# Reading side-chain replacements in a minibinder for a winged helix-turn-helix regulator

The target was a winged helix-turn-helix transcriptional regulator from Bacillota, possibly a single domain of the full protein.

Target sequence: MSGDEAGVNNGDDIRDDSDTDIEANSKKILNAISAEPKATQKRLAEATGLSTRTISREIKNLRDSGIICRIGSDRSGFWKINNCKG

The starting design was a 91-residue minibinder: PSREAIENTLVGNIMLFGYMMRRRGAKSEKGIKYLLRRLVNNVLDSVRLMEAYMSLSELRNFLIRELRKRFSERVVRLFKEAWEEVVRERQ

This is the structural model for those sequences.
Amino acid sequence: MSGDEAGVNNGDDIRDDSDTDIEANSKKILNAISAEPKATQKRLAEATGLSTRTISREIKNLRDSGIICRIGSDRSGFWKINNCKG
Amino acid sequence: PSREAIENTLVGNIMLFGYMMRRRGAKSEKGIKYLLRRLVNNVLDSVRLMEAYMSLSELRNFLIRELRKRFSERVVRLFKEAWEEVVRERQ
């Protein structure tokens, strides 16, 4: 019976996974937009604790994927989540 | 926040799951369920506001309905498994 094994196998490695970081940042941004649909990108950085560069990058990704859109100007517009066809 | 705003945020999280699934090329049940567990955790991390407007049962049912609109019944089944696992782990 050479195949008997009784060990606990811990296969979880901590890795730098950029997709995981992107998902976490995007979640924070979606929550902040839900609370403040009129927020500027500067306000989103303040609300999430993310740098303005991170906000700019993540907003671009969310827009490009159709998850959010900005209706109107950055100063006087608002964010929509979902239904961004148009 | 209104009930509508909460629902839009939930749909946003579902769309984020779909985006991550496509980006990672997740096709196996294990890979898809991993991403669904992250969806459940993301939604439940926001639950303080949602508890004023939705029970956990209502939240689960809403997410199932919205997932079914966008994905296969296989994804819905895997979501149900991920939901049970994550909810249990948070107890």

The site on the target comprised a helical stretch from D19 to S34, further helical residues N61, L62 and S65, strand residue I81, and loop residues G66, I67, N82 and N83. The binder faced it with helices 1 and 2.

All structures and outcomes here were computed predictions, untested by experiment. Each variant was compared with the baseline, the best design up to that point.

## 1. M15Y

Binder M15, in helix 1, rested against target I67. The model suggested that M15Y lowered affinity, and the starting design remained the baseline. The variant could not be placed reliably on the target. A rigid, hydroxyl-bearing ring may have fitted poorly where flexible methionine could mould itself to isoleucine.

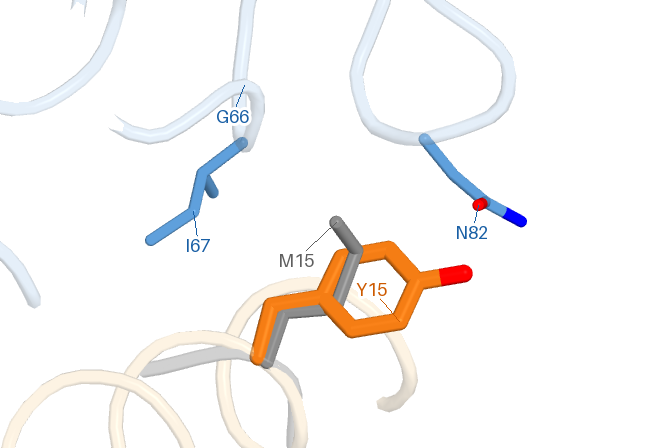
M15Y laid onto the earlier pose near target G66, I67 and N82, with the old side chain gray, the new one orange and target residues blue. Dashes in these pictures mark polar contacts in a single prediction; only those that persist from model to model count as bonds in the text.

## 2. Y19F

Binder Y19, also in helix 1, grazed target S65 and I67. With Y19F, predicted binding moved upward, and the variant became the baseline. Phenylalanine brushed the same residues and also target I22. Removing the hydroxyl may have suited these partly nonpolar neighbours, but such faint contacts offered little explanation.

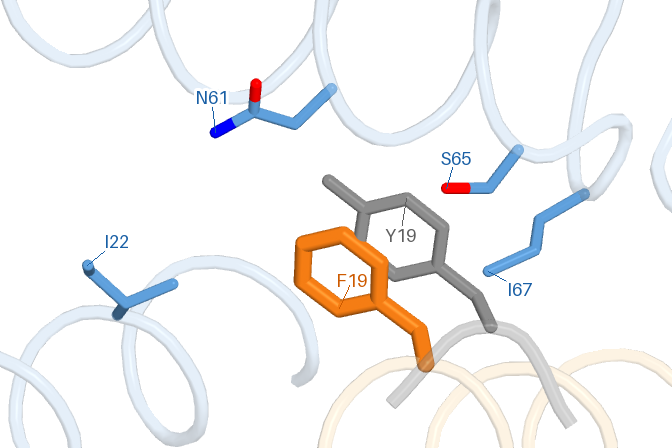
Y19F with target I22, N61, S65 and I67.

## 3. N8D

Binder N8, early in helix 1, lay at the fringe of target I81, N82 and N83. Under N8D, the interaction was predicted to be disfavoured, so N8 stayed. Aspartate formed a hydrogen bond to target N83, which did not explain the loss. A new bond alone was no guarantee of a better design.

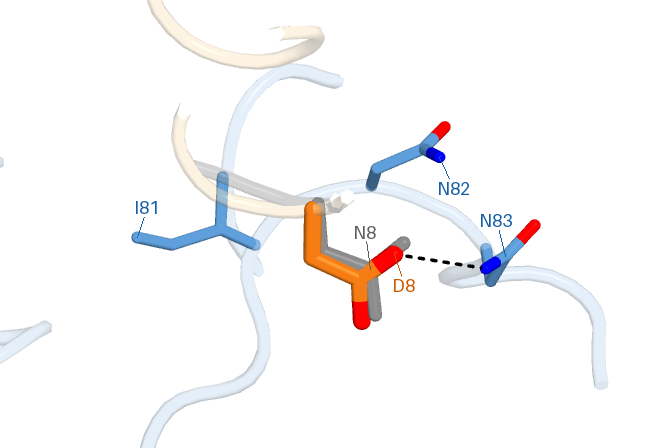
N8D with target I81, N82 and N83.

## 4. N13F

Binder N13, in helix 1, only just reached target L30. The model suggested that N13F left affinity far higher, and the replacement was carried forward.

Phenylalanine settled against target K27 and L30. Elsewhere, binder T9 gained contact with target I81 and binder R23 with target I22, while binder R38 stopped packing against target E23. The ring probably covered leucine and the hydrocarbon stem of lysine, a nonpolar surface that a small amide served poorly.

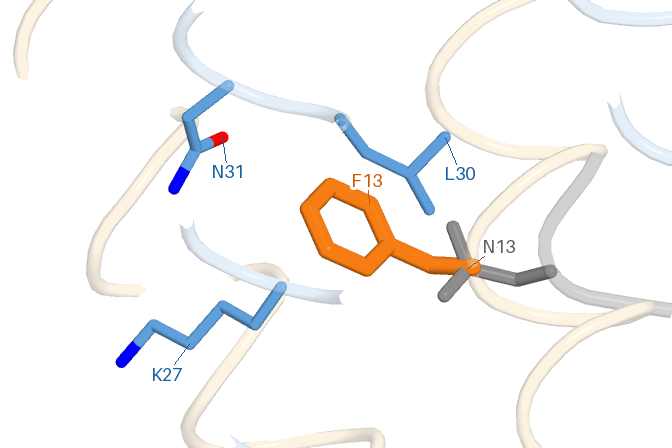
N13F with target K27, L30 and N31.

## 5. L16E

Binder L16, in helix 1, nestled against target E23, S26 and L30. Predicted binding fell steeply with L16E, and the replacement was discarded. The model found no dependable arrangement for the complex. Glutamate probably lost leucine's nonpolar fit, with the likely added cost of burying a negative charge near target E23.

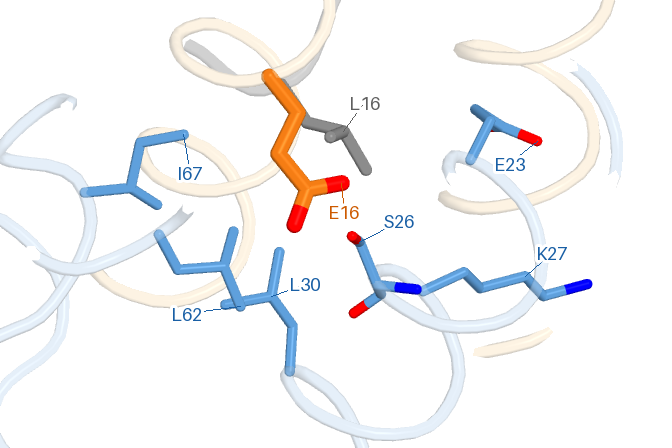
L16E laid onto the earlier pose, with target E23, S26, K27, L30, L62 and I67.

## 6. N8D

In the baseline containing F13, binder N8 hydrogen-bonded to target N82 and N83 and lay against N82. This time N8D was predicted to leave the interaction essentially unaffected, and the baseline stood. Aspartate kept the contacts with N82 but lost the bond to N83. The contrast with variant 3 suggested that a replacement's cost could depend on the rest of the design.

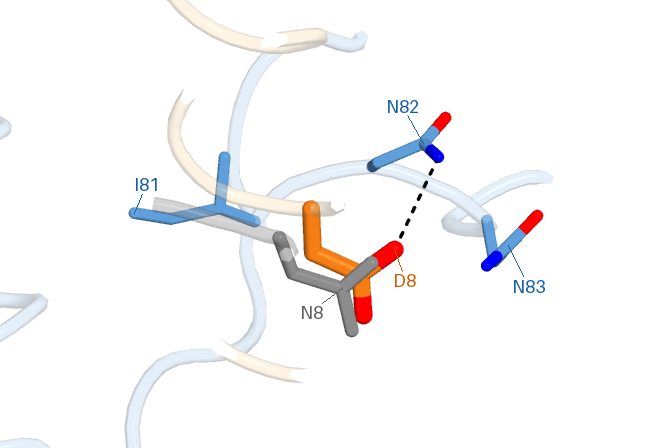
N8D in the later baseline, with target I81, N82 and N83.

## 7. K30R

Binder K30, in helix 2, had no lasting contact with the target. The model suggested that K30R raised affinity, making this variant the baseline.

Arginine had no lasting contact either, but binder N42 gained a hydrogen bond to target K27, and binder L49 came to rest against target N31. With the charge conserved, any benefit was probably indirect, perhaps through the seating of helix 2.

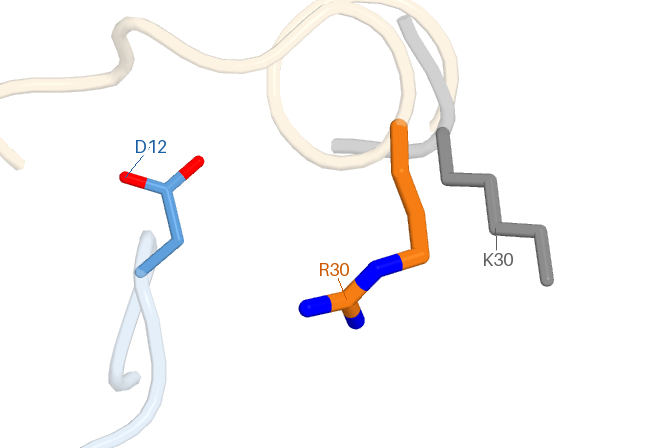
K30R with target D12.

## 8. F19Y

Binder F19 now leaned against target N61, and F19Y restored the original tyrosine. Predicted binding moved in neither direction, so F19 was retained. Tyrosine skimmed target I22, N61, S65 and I67. Either ring apparently served here, so the advantage in variant 2 did not establish a general penalty for the hydroxyl.

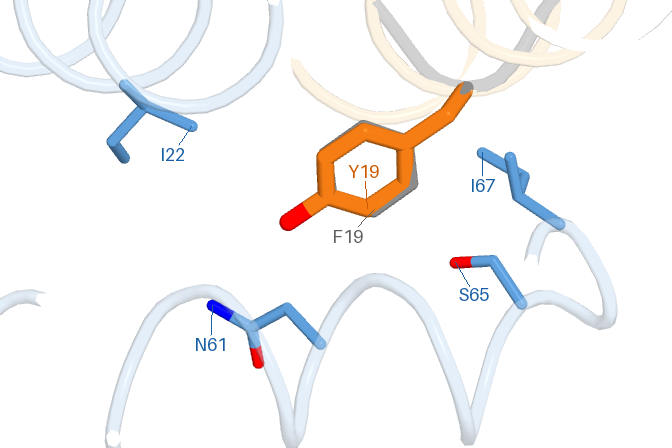
F19Y with target I22, N61, S65 and I67.

## 9. L16Q

In this baseline, binder L16 sat against target S26 and L30. Under L16Q, the interaction was predicted to be strongly disfavoured, and leucine stayed.

Glutamine made only glancing contacts with target I22, E23, S26, L62 and I67. Binder N42 also lost its hydrogen bond to target K27, and binder D45 its packing there. Because glutamine is neutral, charge alone could not account for both losses at position 16. The shared problem was more likely a polar group replacing a well-fitted hydrophobic one.

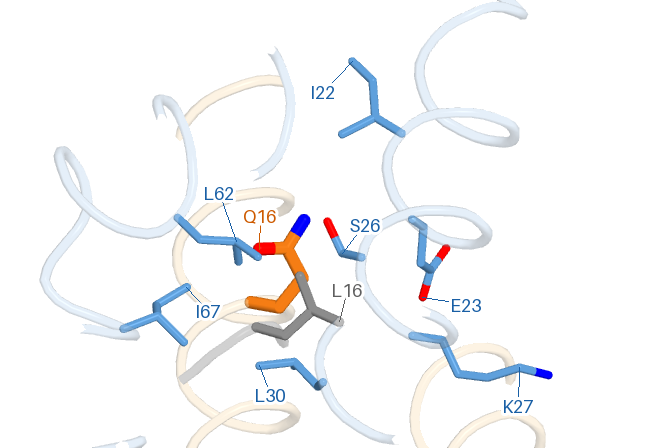
L16Q with target I22, E23, S26, K27, L30, L62 and I67.

## 10. F13N

Binder F13 covered target K27 and L30, and F13N returned it to asparagine. The model suggested that this left affinity far lower, so F13 remained.

Asparagine scarcely reached target L30. In helix 2, binder D45 stopped packing against target K27, while binder S46 and L49 lost their contacts with target N31. The reversal supported variant 4 and suggested that the ring also helped hold the neighbouring helix against the target.

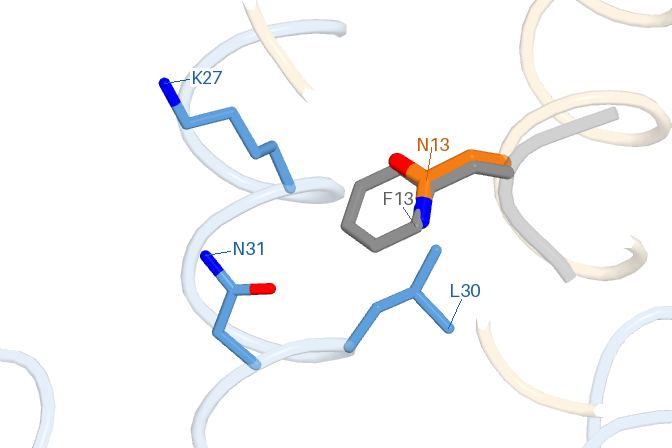
F13N with target K27, L30 and N31.

## 11. A26V

Binder A26, in the loop between helices 1 and 2, had no regular partner on the target. Predicted binding held level with A26V, and the baseline was unchanged. Valine only brushed target D12, whose charged side chain presumably offered little to a larger nonpolar group.

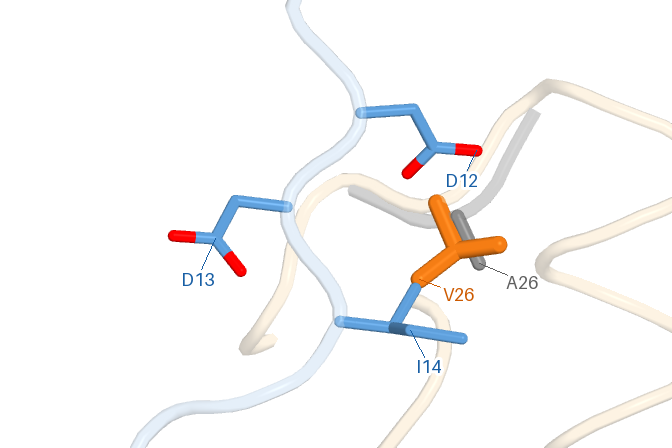
A26V with target D12, D13 and I14.

## 12. M20R

Binder M20, in helix 1, lay against target D19 and E23. Under M20R, the interaction was predicted to be heavily disfavoured, and methionine was kept.

Arginine formed salt bridges with both acids and still packed against E23, while binder R23 lost contact with target I22. These contacts did not readily explain so large a loss. Possibly the bridges failed to repay the cost of stripping water from the charges, or arginine crowded the nearby binder R23 and R24.

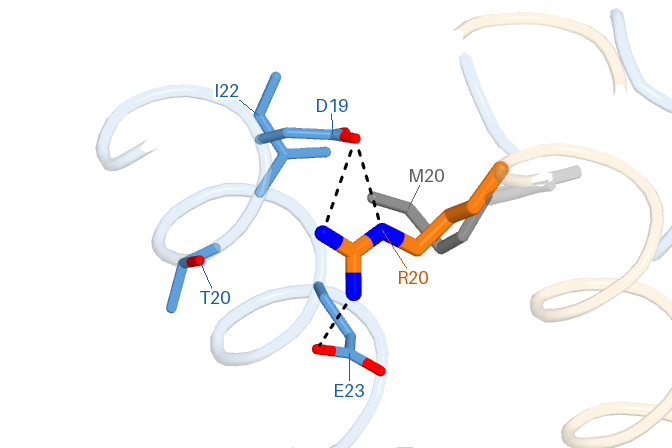
M20R with target D19, T20, I22 and E23.

## 13. N8Y

Binder N8 still hydrogen-bonded to target N82 and N83 and rested against N82. The model suggested that N8Y reduced affinity, so it was not adopted. Tyrosine bonded to and lay against N83, while binder M15 picked up contact with N82. The ring may have been too bulky to engage both loop residues as the compact amide had.

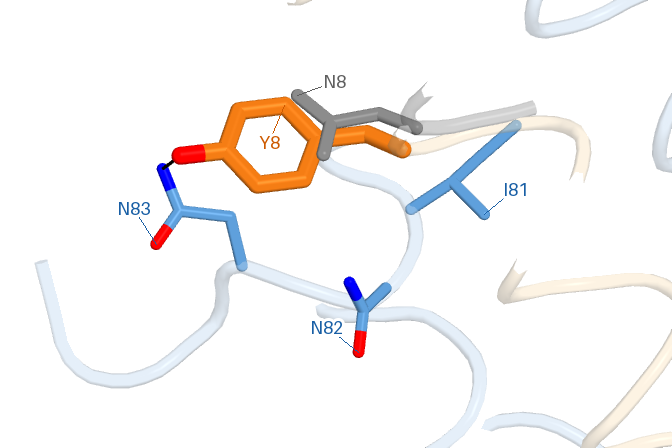
N8Y with target I81, N82 and N83.

## 14. F13R

Binder F13, lying over target K27 and L30, was next replaced by arginine. Predicted binding dropped sharply with F13R, and the baseline kept its ring.

Arginine hydrogen-bonded to target N31 in place of that packing. Binder Y34 gained contact with target I14, but binder N8 lost its hold on target N82 and N83. With both a small and a large polar residue faring badly, position 13 appeared to need nonpolar surface more than size alone.

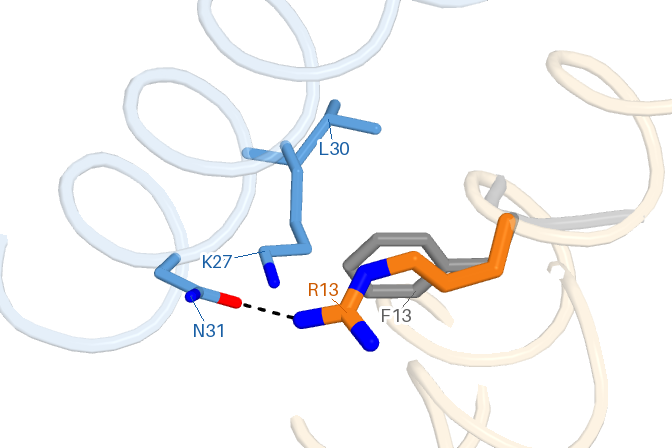
F13R with target K27, L30 and N31.

## 15. R38V

Binder R38, in helix 2, formed a salt bridge with target E23. Under R38V, the interaction was predicted to be about the same, and R38 stayed. Valine packed against E23 instead. Either the bridge contributed little, as is common for charge pairs exposed to water, or the new packing made up for it.

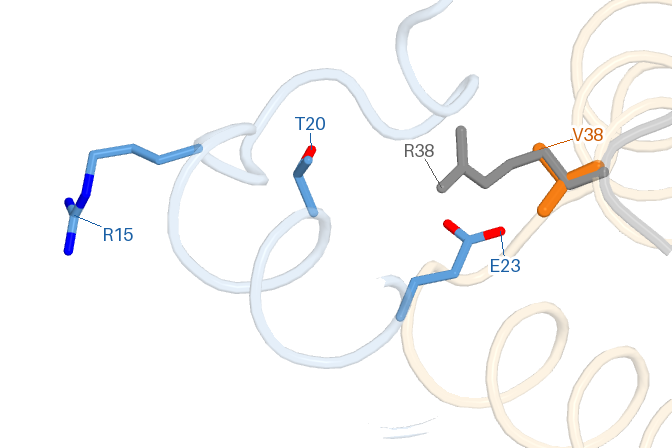
R38V with target R15, T20 and E23.

## 16. N42F

Binder N42, in helix 2, hydrogen-bonded to target E23 and K27 and also lay against K27. The model suggested that N42F left affinity much lower, and the replacement was dropped.

Phenylalanine touched both residues but could not hydrogen-bond to them. Binder F19 gained contact with target S65, whereas binder N8 lost its bond to target N83, binder L16 its contact with target L30, and binder D45 its packing against target K27. The ring probably removed useful polar pairing and disturbed the wider fit. The replacement that suited position 13 did not transfer here.

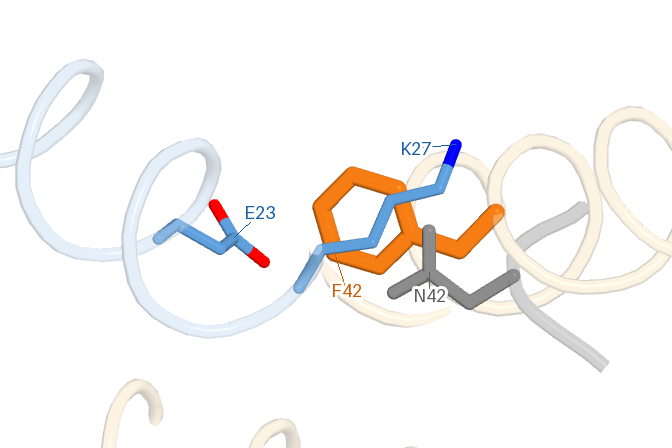
N42F with target E23 and K27.

## 17. A26N

Binder A26, in the loop, still made no persistent contact with the target. Predicted binding showed no clear shift with A26N, and alanine remained. Asparagine found no steady partner either, and binder R23 lost contact with target I22. Tolerance of both valine and asparagine suggested a position outside the working interface.

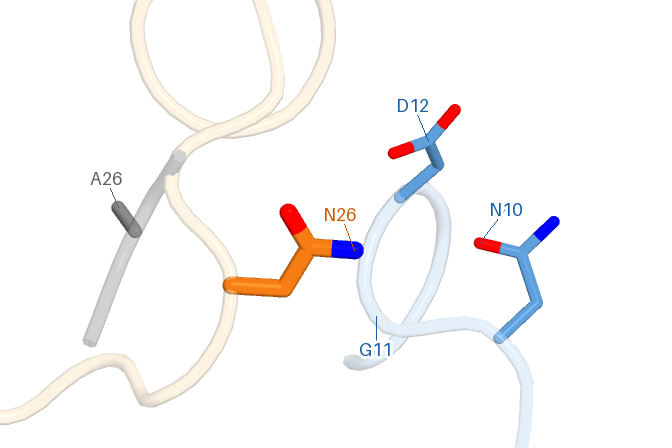
A26N with the old binder laid onto the new pose, and target N10, G11 and D12.

## 18. R24N

Binder R24, late in helix 1, lay against target D19 and formed a salt bridge with it. Under R24N, the interaction was predicted to be essentially unaffected, so the baseline stood. Asparagine only grazed D19. The bridge may have been dispensable because binder R23 could also pair with that acid.

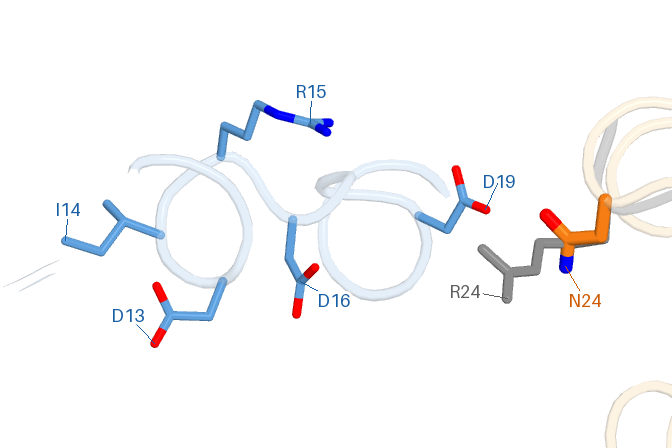
R24N with target D13, I14, R15, D16 and D19.

## The resulting design

The best design was variant 7, carrying Y19F, N13F and K30R. Its predicted binding was far better than that of the starting design, and its interface was modelled with confidence.

Final sequence: PSREAIENTLVGFIMLFGFMMRRRGAKSERGIKYLLRRLVNNVLDSVRLMEAYMSLSELRNFLIRELRKRFSERVVRLFKEAWEEVVRERQ

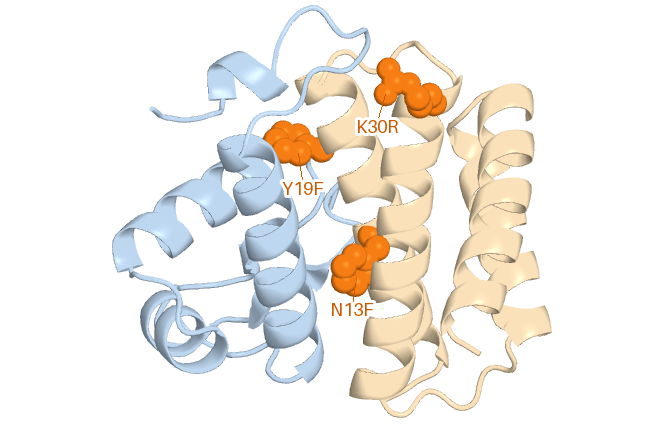
The whole final complex, with the target pale blue, the binder pale orange and side chains that differ from the start as orange spheres.

## What this target wanted from a binder

The predictions favoured a hydrophobic centre on binder helix 1, with F13 over target K27 and L30 and L16 against target S26 and L30. Flexible methionines were preferred at binder position 15, beside target I67, and position 20, beside target D19 and E23. Either aromatic ring served at position 19 in the later baseline.

Around that centre, the predictions favoured compact polar side chains: binder N42 bonding to target E23 and K27, and binder N8 to target N82 and N83. Binder R30 was preferred to lysine despite lacking a steady contact. Binder T9, V11, R23, D45, S46 and L49 also met the target but were never varied, whereas positions 24, 26 and 38 tolerated the replacements tried.

The predictions argued against polar or charged residues at binder positions 13 and 16, arginine at 20, and the aromatic rings tried at 8, 15 and 42. Overall, they favoured covering the surface around target L30 while preserving the neighbouring hydrogen bonds, and gave little reason to pursue extra salt bridges.